# Side-chain changes in a nanobody designed against an isochorismatase-like protein

Target, a bacterial isochorismatase-like domain-containing protein: MSHGGRLLDRHASLVLMIDVQESYRGKIYAEERFARALKRLLRAAHLVGVPVIATEQYPRGLGPTWPELKELLPENTPVIAKRCLSCWGASGFSDTLRSLARTQVVVCGLETHACVNQTVHDLLERGFQAHVPVDAVSSRFELDYRYGLEKMFHCGAIPATTEMVAFEWLRTADAPEFKAVQQLFK

Starting nanobody (numbered sequentially, like the target): EVQLQASGGGLVQAGGSLRLSCAASGSGSFFYYFAWYRQSPGKERELVAKSFGDITGYADSVKGRFTISNDAAKNTVDLQMNSLKPEDTAVYYCNAYFTRPRGSVYYVSTVWGQGTQVTVSS

Predicted starting complex, target first:
């Protein structure tokens, strides 16, 4: 249902943050860039009013979402625990996602080649636009990161960066949030 | 209703020890992450120790002096603080993450305990 292109619309978007958990800390390809991008993405989403859903894979074993990212989420943000790789296989996920009535999903988190990849494929199969900011996804190893991206983009996911996402939500320098969002990327 | 109750703070001389305890309560809740944070006047809150699964982690400033341990049967987490220094003076807070079944859906929630004062005199 996109009209005129595939730019993100802040009223049609949601952010899905997949499995950014303590067990991965210190083990991620380009982790500093990844962490910085995630913080920028979550702050931008908050400023422009884009809702967030988060997931945690087997949290008893892998631990919680990084506390510093959790602090950037609104108090009532859904954080859904799962044991399957695709978020779509998590009980209650599809109902939670559909309740937001958003058609554009900005997908970030871990791991690009695993939970992210399988979730993106399931989203595309079900008619969502999946935008993947390449700086806000990663894997433990660069090879899996690169080929996870290749596979998702080959199958119709839309490549982006966190800065592209934020500015597409803003659209114009006249947006009330423009200056605050711009500061995140300086 | 999930609650954390922290205890064990107090005044101790440098070089001494204290044991903090944090008890989690809440019917039907499954706790999977515990942490201790501390906050000194005029400073930001900092992570001191964390525990999940078989993993523990510590801030560099306390490694080798502090030990986090938990008792899953009692839903308690303790922080054994040895060789205390005046720099360890702070309000200590426990924090937990937990899940509750809701039909076939598991939502992750977090909770904080009340602070407990630790004062280390020189």
């Amino acid at each position: 249902m996109s009209h005129g292109g595939r730019l993100l619309d802040r009223h049609a978007s949601l952010v899905l943050m997949i499995d950014v958990q303590e067990s991965y800390r210190g083990k991620i390809y380009a982790e500093e860039r990844f962490a910085r991008a995630l913080k920028r993405l979550l702050r931008a989403a908050h400023l422009v009013g884009v809702p967030v859903i988060a997931t945690e894979q087997y949290p008893r074993g892998l631990g919680p979402t990084w506390p510093e990212l959790k602090e950037l989420l609104p108090e009532n943000t859904p954080v859904i625990a799962k044991r399957c790789l695709s978020c779509w296989g998590a009980s209650g996920f599809s109902d939670t996602l559909r309740s937001l009535a958003r058609t554009q999903v900005v997908v970030c988190g871990l791991e690009t080649h695993a939970c992210v990849n399988q979730t993106v494929h399931d989203l595309l199969e079900r008619g969502f636009q999946a935008h993947v900011p390449v700086d806000a996804v990663s894997s433990r190893f660069e090879l899996d990161y690169r080929y996870g991206l290749e596979k998702m983009f080959h199958c119709g996911a839309i490549p982006a960066t966190t800065e592209m996402v934020a500015f597409e939500w803003l659209r114009t320098a006249d947006a009330p949030e423009f200056k605050a969002v711009q500061q995140l990327f300086k | 209703e999930v609650q954390l109750q922290a205890s064990g703070g107090g005044l101790v001389q440098a070089g001494g020890s204290l044991r903090l305890s944090c008890a989690a309560s809440g019917s039907g809740s499954f706790f999977y992450y515990f942490a201790w944070y501390r906050q000194s006047p005029g400073k930001e809150r900092e992570l001191v120790a964390k525990s999940f699964g078989d993993i523990t982690g510590y801030a560099d400033s306390v490694k080798g002096r502090f030990t986090i341990s938990n008792d899953a049967a009692k839903n308690t987490v303790d922080l054994q603080m040895n060789s205390l220094k005046p720099e360890d003076t702070a309000v200590y807070y426990c924090n937990a993450y937990f899940t509750r079944p809701r039909g076939s859906v598991y939502y992750v929630s977090t909770v904080w305990g009340q602070g407990t004062q630790v004062t280390v005199s020189s």

All structures and binding effects described here were predicted by a model, and experiments might show something different.

## Candidate 1: V108Q

V108Q, in CDR3, was predicted to be deleterious. The nanobody's Val108 had rested against target Glu56 and Val79, with a backbone hydrogen bond to the Val79 strand. With glutamine, no reliable binding pose emerged. The longer, more flexible side chain may have fitted this site less well than compact valine.

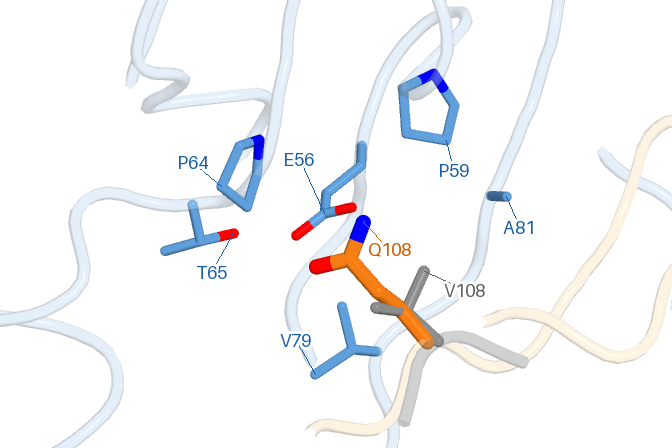
V108Q overlaid on the earlier pose near target Glu56 and Val79, with the old side chain gray, the new one orange and target residues blue. The close-ups each come from a single predicted structure, whose polar contacts are dashed; some don't hold up in repeat predictions, and the text doesn't count them.

## Candidate 2: Y106E

The CDR3 change Y106E was expected to enhance affinity, and it became the running best. Tyr106 had contributed only a backbone hydrogen bond to target Ala81. Glutamate kept that bond and also lay against Ala81, while the nanobody's Phe52 gained contact with target Pro64. No salt bridge appeared, so the benefit may have come from fit more than charge.

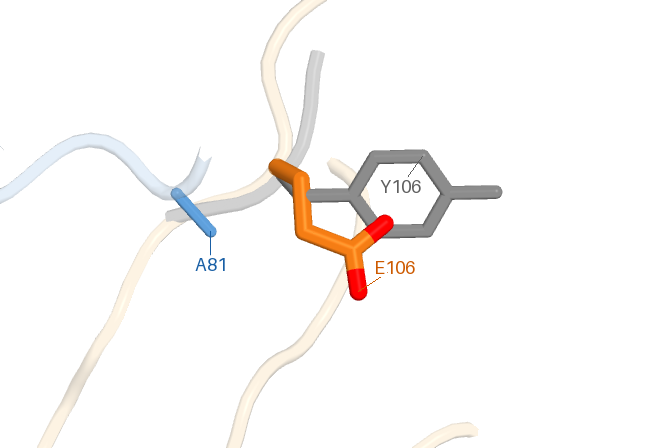
Y106E beside target Ala81.

## Candidate 3: F30L

In CDR1, F30L was predicted to be neutral and was not kept. Phe30 had leaned on target Arg60, whereas leucine only grazed it. Aromatic rings often pair well with arginine, but this contact seemed to contribute little.

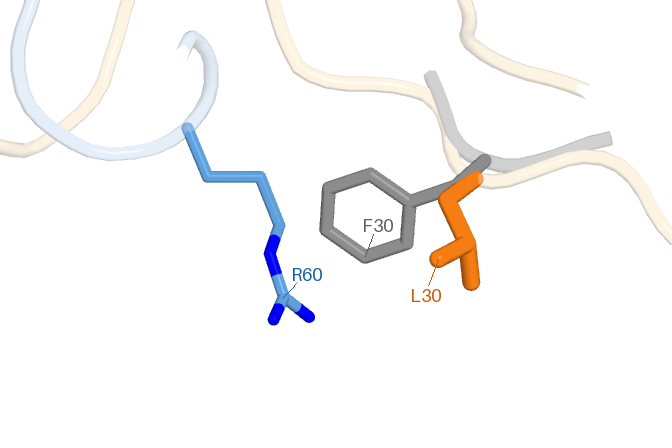
F30L beside target Arg60.

## Candidate 4: E106G

E106G was expected to reduce affinity, so glutamate stayed. Glycine preserved the backbone bond to target Ala81 but gave up the close packing there, and the nanobody's Tyr32 lost touch with target Gly63. Both residues that lacked the Ala81 packing, tyrosine and glycine, thus ranked below glutamate. Glycine's flexibility may also have loosened this part of CDR3.

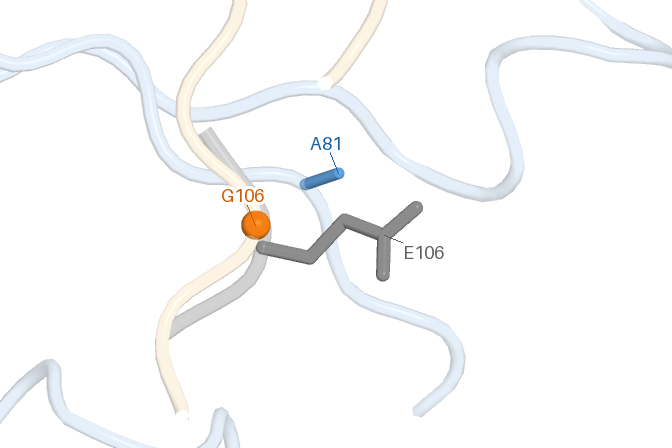
E106G next to target Ala81.

## Candidate 5: S104D

The prediction for S104D, in CDR3, was neutral, leaving the running best unchanged. Serine and aspartate both bonded to target Ser91 through their own backbone, which probably explained why a different side chain and an added charge mattered so little.

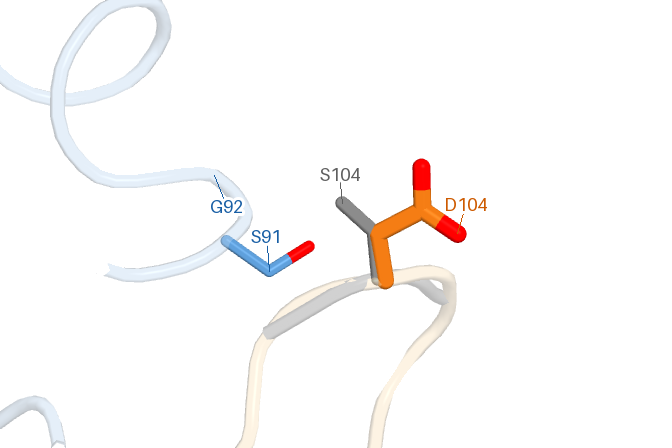
S104D near target Ser91 and Gly92.

## Candidate 6: V105Q

V105Q was predicted to be deleterious and was set aside. Val105, in CDR3, had nestled against target Ile80 and Gly92. Glutamine stayed on Gly92 and hydrogen-bonded to its backbone, but no longer met Ile80. The nanobody's Tyr107 also gained a hydrogen bond to target Thr96. Apparently these polar additions did not repay the lost hydrophobic contact, perhaps because such groups bond nearly as well to water.

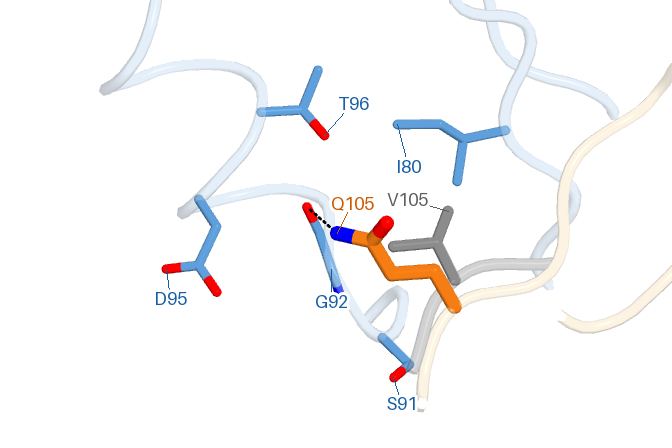
V105Q among target Ile80, Gly92 and Thr96.

## Candidate 7: Y33T

The CDR1 change Y33T was expected to reduce affinity sharply, and tyrosine was retained. Tyr33 had lain against target Pro64, and with threonine the complex could not be modelled with confidence. Proline rings sit favorably on aromatic faces, and threonine was probably too small to supply a comparable surface.

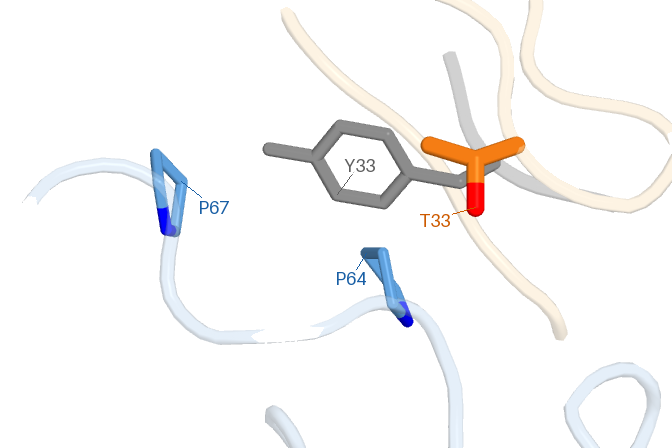
Y33T near target Pro64 and Pro67.

## Candidate 8: F52Y

F52Y, in CDR2, was predicted to be beneficial and joined Y106E in the running best. Phe52 had covered target Glu22, Ser23, Leu62, Gly63 and Pro64. Tyrosine kept only the contacts with Glu22, Leu62 and Gly63, so the contacts did not explain the gain. A ring with a hydroxyl may simply have suited this partly polar patch better.

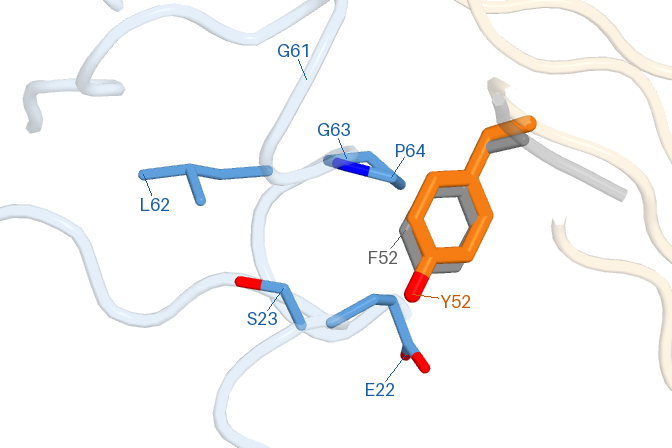
F52Y with target Glu22, Ser23, Leu62, Gly63 and Pro64.

## Candidate 9: V108K

V108K was predicted to be strongly deleterious and was dropped. Valine's contacts with target Glu56 and Val79 gave way to a complex with no dependable pose. Lysine might have seemed a natural partner for Glu56, but, like glutamine, it was probably too long and flexible for this site on the target's strands.

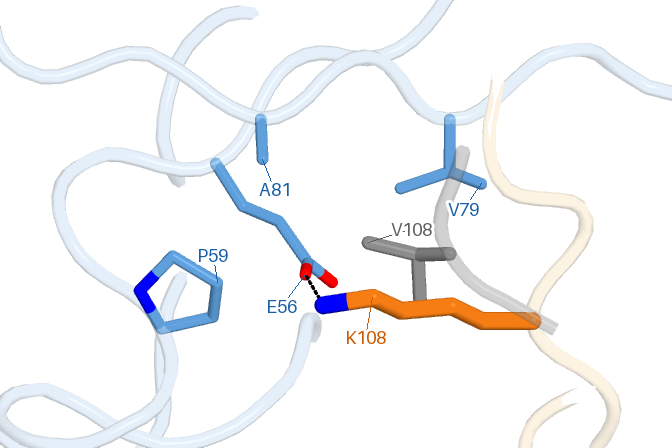
V108K near target Glu56 and Val79.

## Candidate 10: V105T

No real shift in affinity was expected from V105T, and valine remained. Threonine, nearly the same shape, kept the contacts with target Ile80 and Gly92 and added a hydrogen bond to the backbone of target Ser91. The nanobody's Ser104 gained a bond to Ser91 too. Compared with glutamine, this suggested that polarity was tolerated provided Ile80 stayed covered.

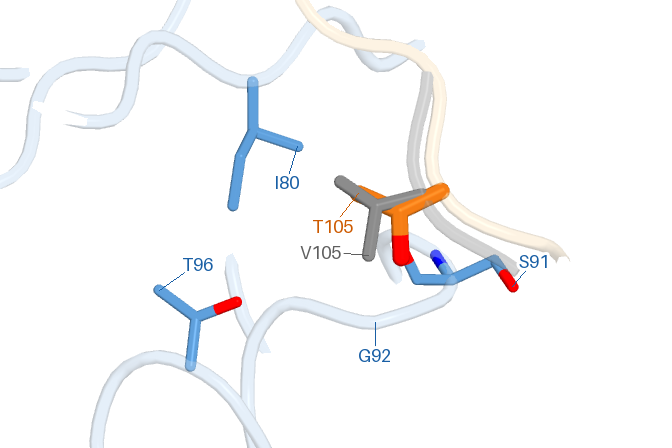
V105T among target Ile80, Ser91 and Gly92.

## Candidate 11: V108T

V108T was predicted to be neutral and was not carried forward. Threonine preserved the backbone bond to target Val79 and the contact with target Glu56, trading valine's packing on Val79 for a hydrogen bond to Glu56. Unlike glutamine and lysine, it shared valine's short, beta-branched form, which favors an extended backbone. Shape therefore seemed to matter more here than hydrophobicity.

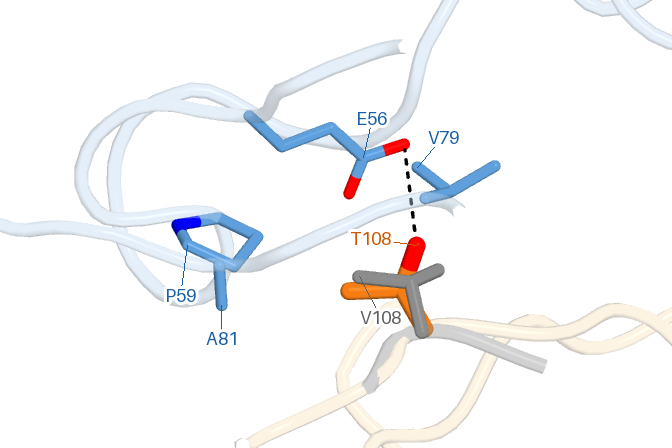
V108T beside target Glu56 and Val79.

## Candidate 12: G53A

The CDR2 change G53A was expected to enhance affinity, and the running best now carried Y106E, F52Y and G53A. Gly53 had only brushed target Arg60, and alanine brushed both Arg60 and Gly61. Such faint contacts hardly accounted for the gain. Alanine allows fewer backbone conformations than glycine, so it may have steadied the loop next to the nanobody's Tyr52.

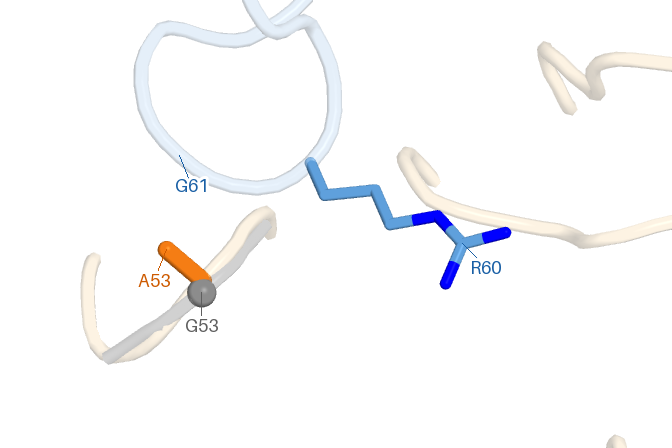
G53A near target Arg60 and Gly61.

## Candidate 13: Y52K

A large loss of affinity was predicted for Y52K, and it was discarded. In the running best, Tyr52 lay against target Glu22, Leu62 and Gly63 and by now also hydrogen-bonded to the backbone of target Ser23. Lysine bonded to Ser23 and touched Gly63, but left Glu22 and Leu62, forming no salt bridge.

Two CDR3 contacts also vanished: the bond from Tyr97 to the backbone of target Thr65, and the contact of Thr110 with target Lys70. A broad ring, which both phenylalanine and tyrosine offered, appeared important for seating the nanobody.

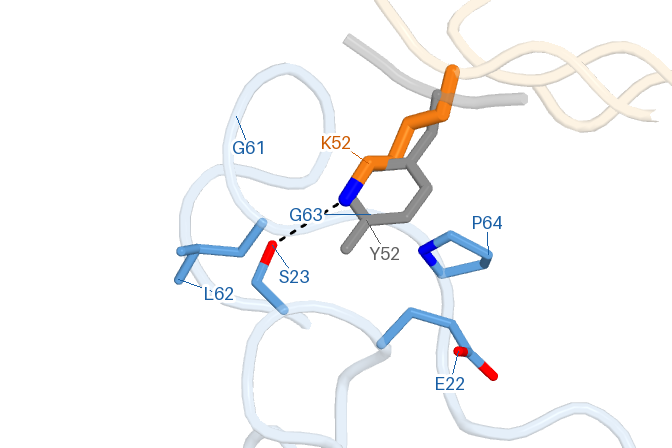
Y52K with target Glu22, Ser23, Leu62 and Gly63.

## Candidate 14: V105T

V105T, now tested with Ala53 present, was again predicted to be neutral and was not adopted. Threonine retained valine's contacts with target Ile80 and Gly92, and it both touched target Ser91 and bonded to its backbone. The nanobody's Ser104 gained a bond to Ser91, while its Tyr107 lost contact with target Pro78. Once more, extra hydrogen bonds around Ser91 brought no net advantage.

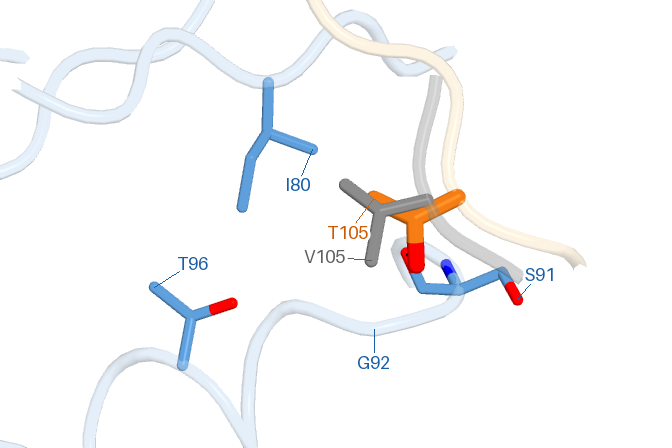
V105T near target Ile80, Ser91 and Gly92.

## Candidate 15: T110E

For T110E, in CDR3, the predicted effect was neutral, so threonine stayed. Thr110 had rested on target Lys70. Glutamate made only glancing contact with it and formed no salt bridge, and the nanobody's Tyr97 lost its bond to the backbone of target Thr65. Placing opposite charges near each other was evidently not enough, and neither weakened contact seemed essential.

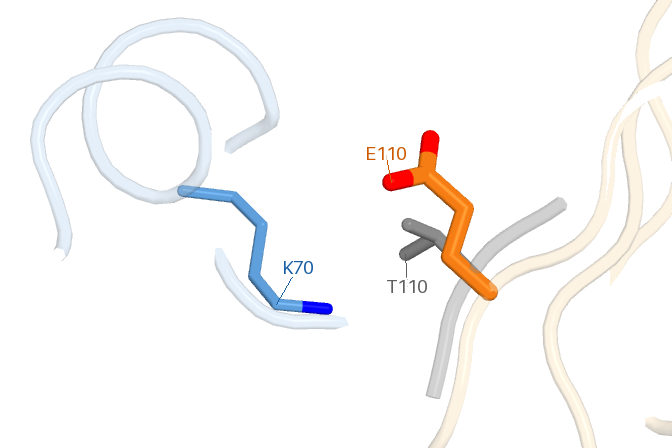
T110E beside target Lys70.

## Candidate 16: Y32P

Y32P, in CDR1, was predicted to be severely deleterious and was rejected. Tyr32 had hydrogen-bonded to target Glu56 while lying against target Pro59, Gly63 and Pro64. Proline held no consistent contact with the target, and the nanobody shifted.

In the new pose, the nanobody's Tyr33, Tyr52 and Tyr97 picked up contacts with target Pro67, Pro64 and Glu71, respectively. Lost were the Phe30 contact with target Arg60, the Lys50 salt bridge to target Glu22 and the Tyr52 bond to target Ser23. Tyr32 thus looked like an anchor, although proline may also have distorted CDR1.

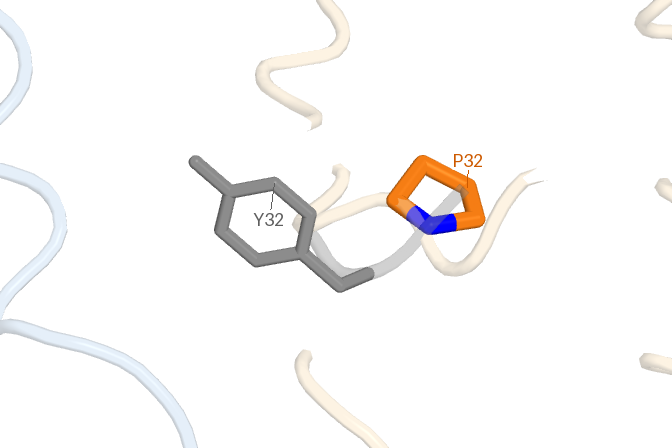
Y32P with the old binder overlaid on the new pose, where no target residue was close enough to draw.

## Candidate 17: F30T

F30T was expected to leave affinity about unchanged, and the running best kept phenylalanine. Threonine sat against target Arg60, as the ring had done. Together with the leucine result, this suggested that position 30 had no particular need for an aromatic side chain.

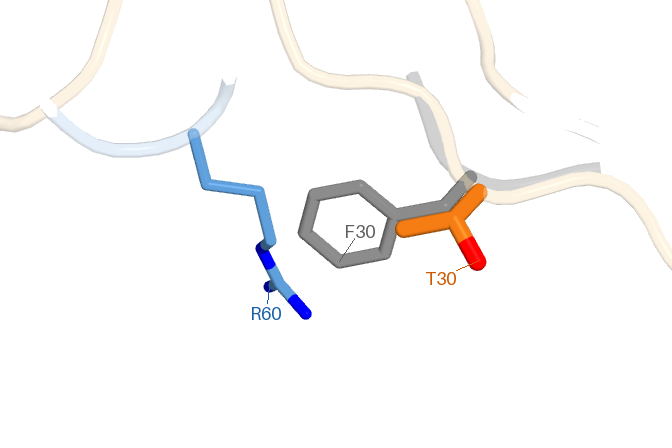
F30T next to target Arg60.

## Candidate 18: V108K

Applied to the running best with Ala53, V108K was again expected to reduce affinity greatly and was not kept. Where valine had met target Glu56 and bonded to the Val79 backbone, lysine yielded no trustworthy pose. The improvement in CDR2 did not make up for the apparent misfit in CDR3.

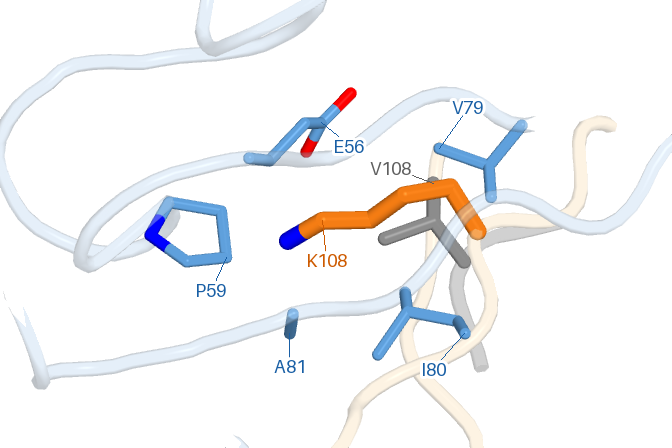
V108K overlaid on the earlier pose near target Glu56, Val79 and Ala81.

## The final design

The best design overall was candidate 12, carrying Y106E, F52Y and G53A. It was predicted to bind far better than the starting nanobody, with a confidently modelled interface.

Final nanobody: EVQLQASGGGLVQAGGSLRLSCAASGSGSFFYYFAWYRQSPGKERELVAKSYADITGYADSVKGRFTISNDAAKNTVDLQMNSLKPEDTAVYYCNAYFTRPRGSVEYVSTVWGQGTQVTVSS

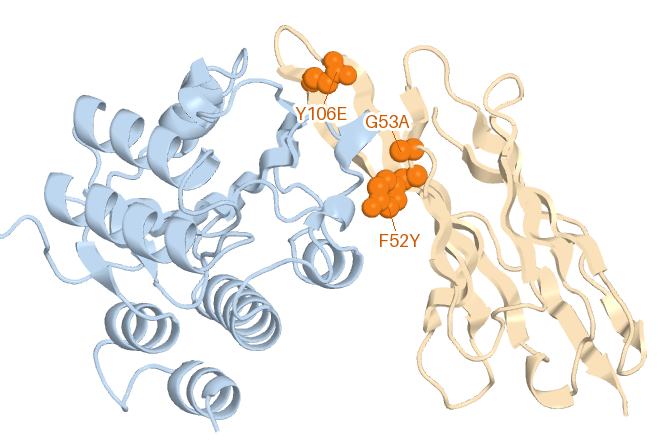
The whole final complex, with the target pale blue, the nanobody pale orange and the side chains that differ from the start as orange spheres.

## What this target wants from a binder

The predictions favored aromatic rings around the target's Pro59 to Pro64 stretch. The nanobody's Tyr32 covered this surface while bonding to target Glu56, Tyr33 lay on Pro64, and Tyr52 bridged to Glu22 and Ser23. Each non-aromatic replacement tried at these positions carried a large predicted cost. Tyrosine was preferred to phenylalanine at 52, and alanine to glycine at 53. Nanobody Lys50 paired with target Glu22 and Tyr97 touched target Pro64, but neither was varied.

Along the target's Val79 to Ala81 strand, the predictions favored backbone hydrogen bonds from CDR3, supported by closely fitting side chains. Nanobody positions 105 and 108 suited short, beta-branched valine or threonine, and position 106 did best with glutamate resting on Ala81. Positions 30, 104 and 110 tolerated the changes tried.

The modelled results argued against glutamine at 105 or 108, lysine at 52 or 108, glycine at 106, and removing the rings at 32 or 33. Adding a charge near an opposite one on the target brought no predicted gain, and extra hydrogen bonds did not compensate for a poorer fit.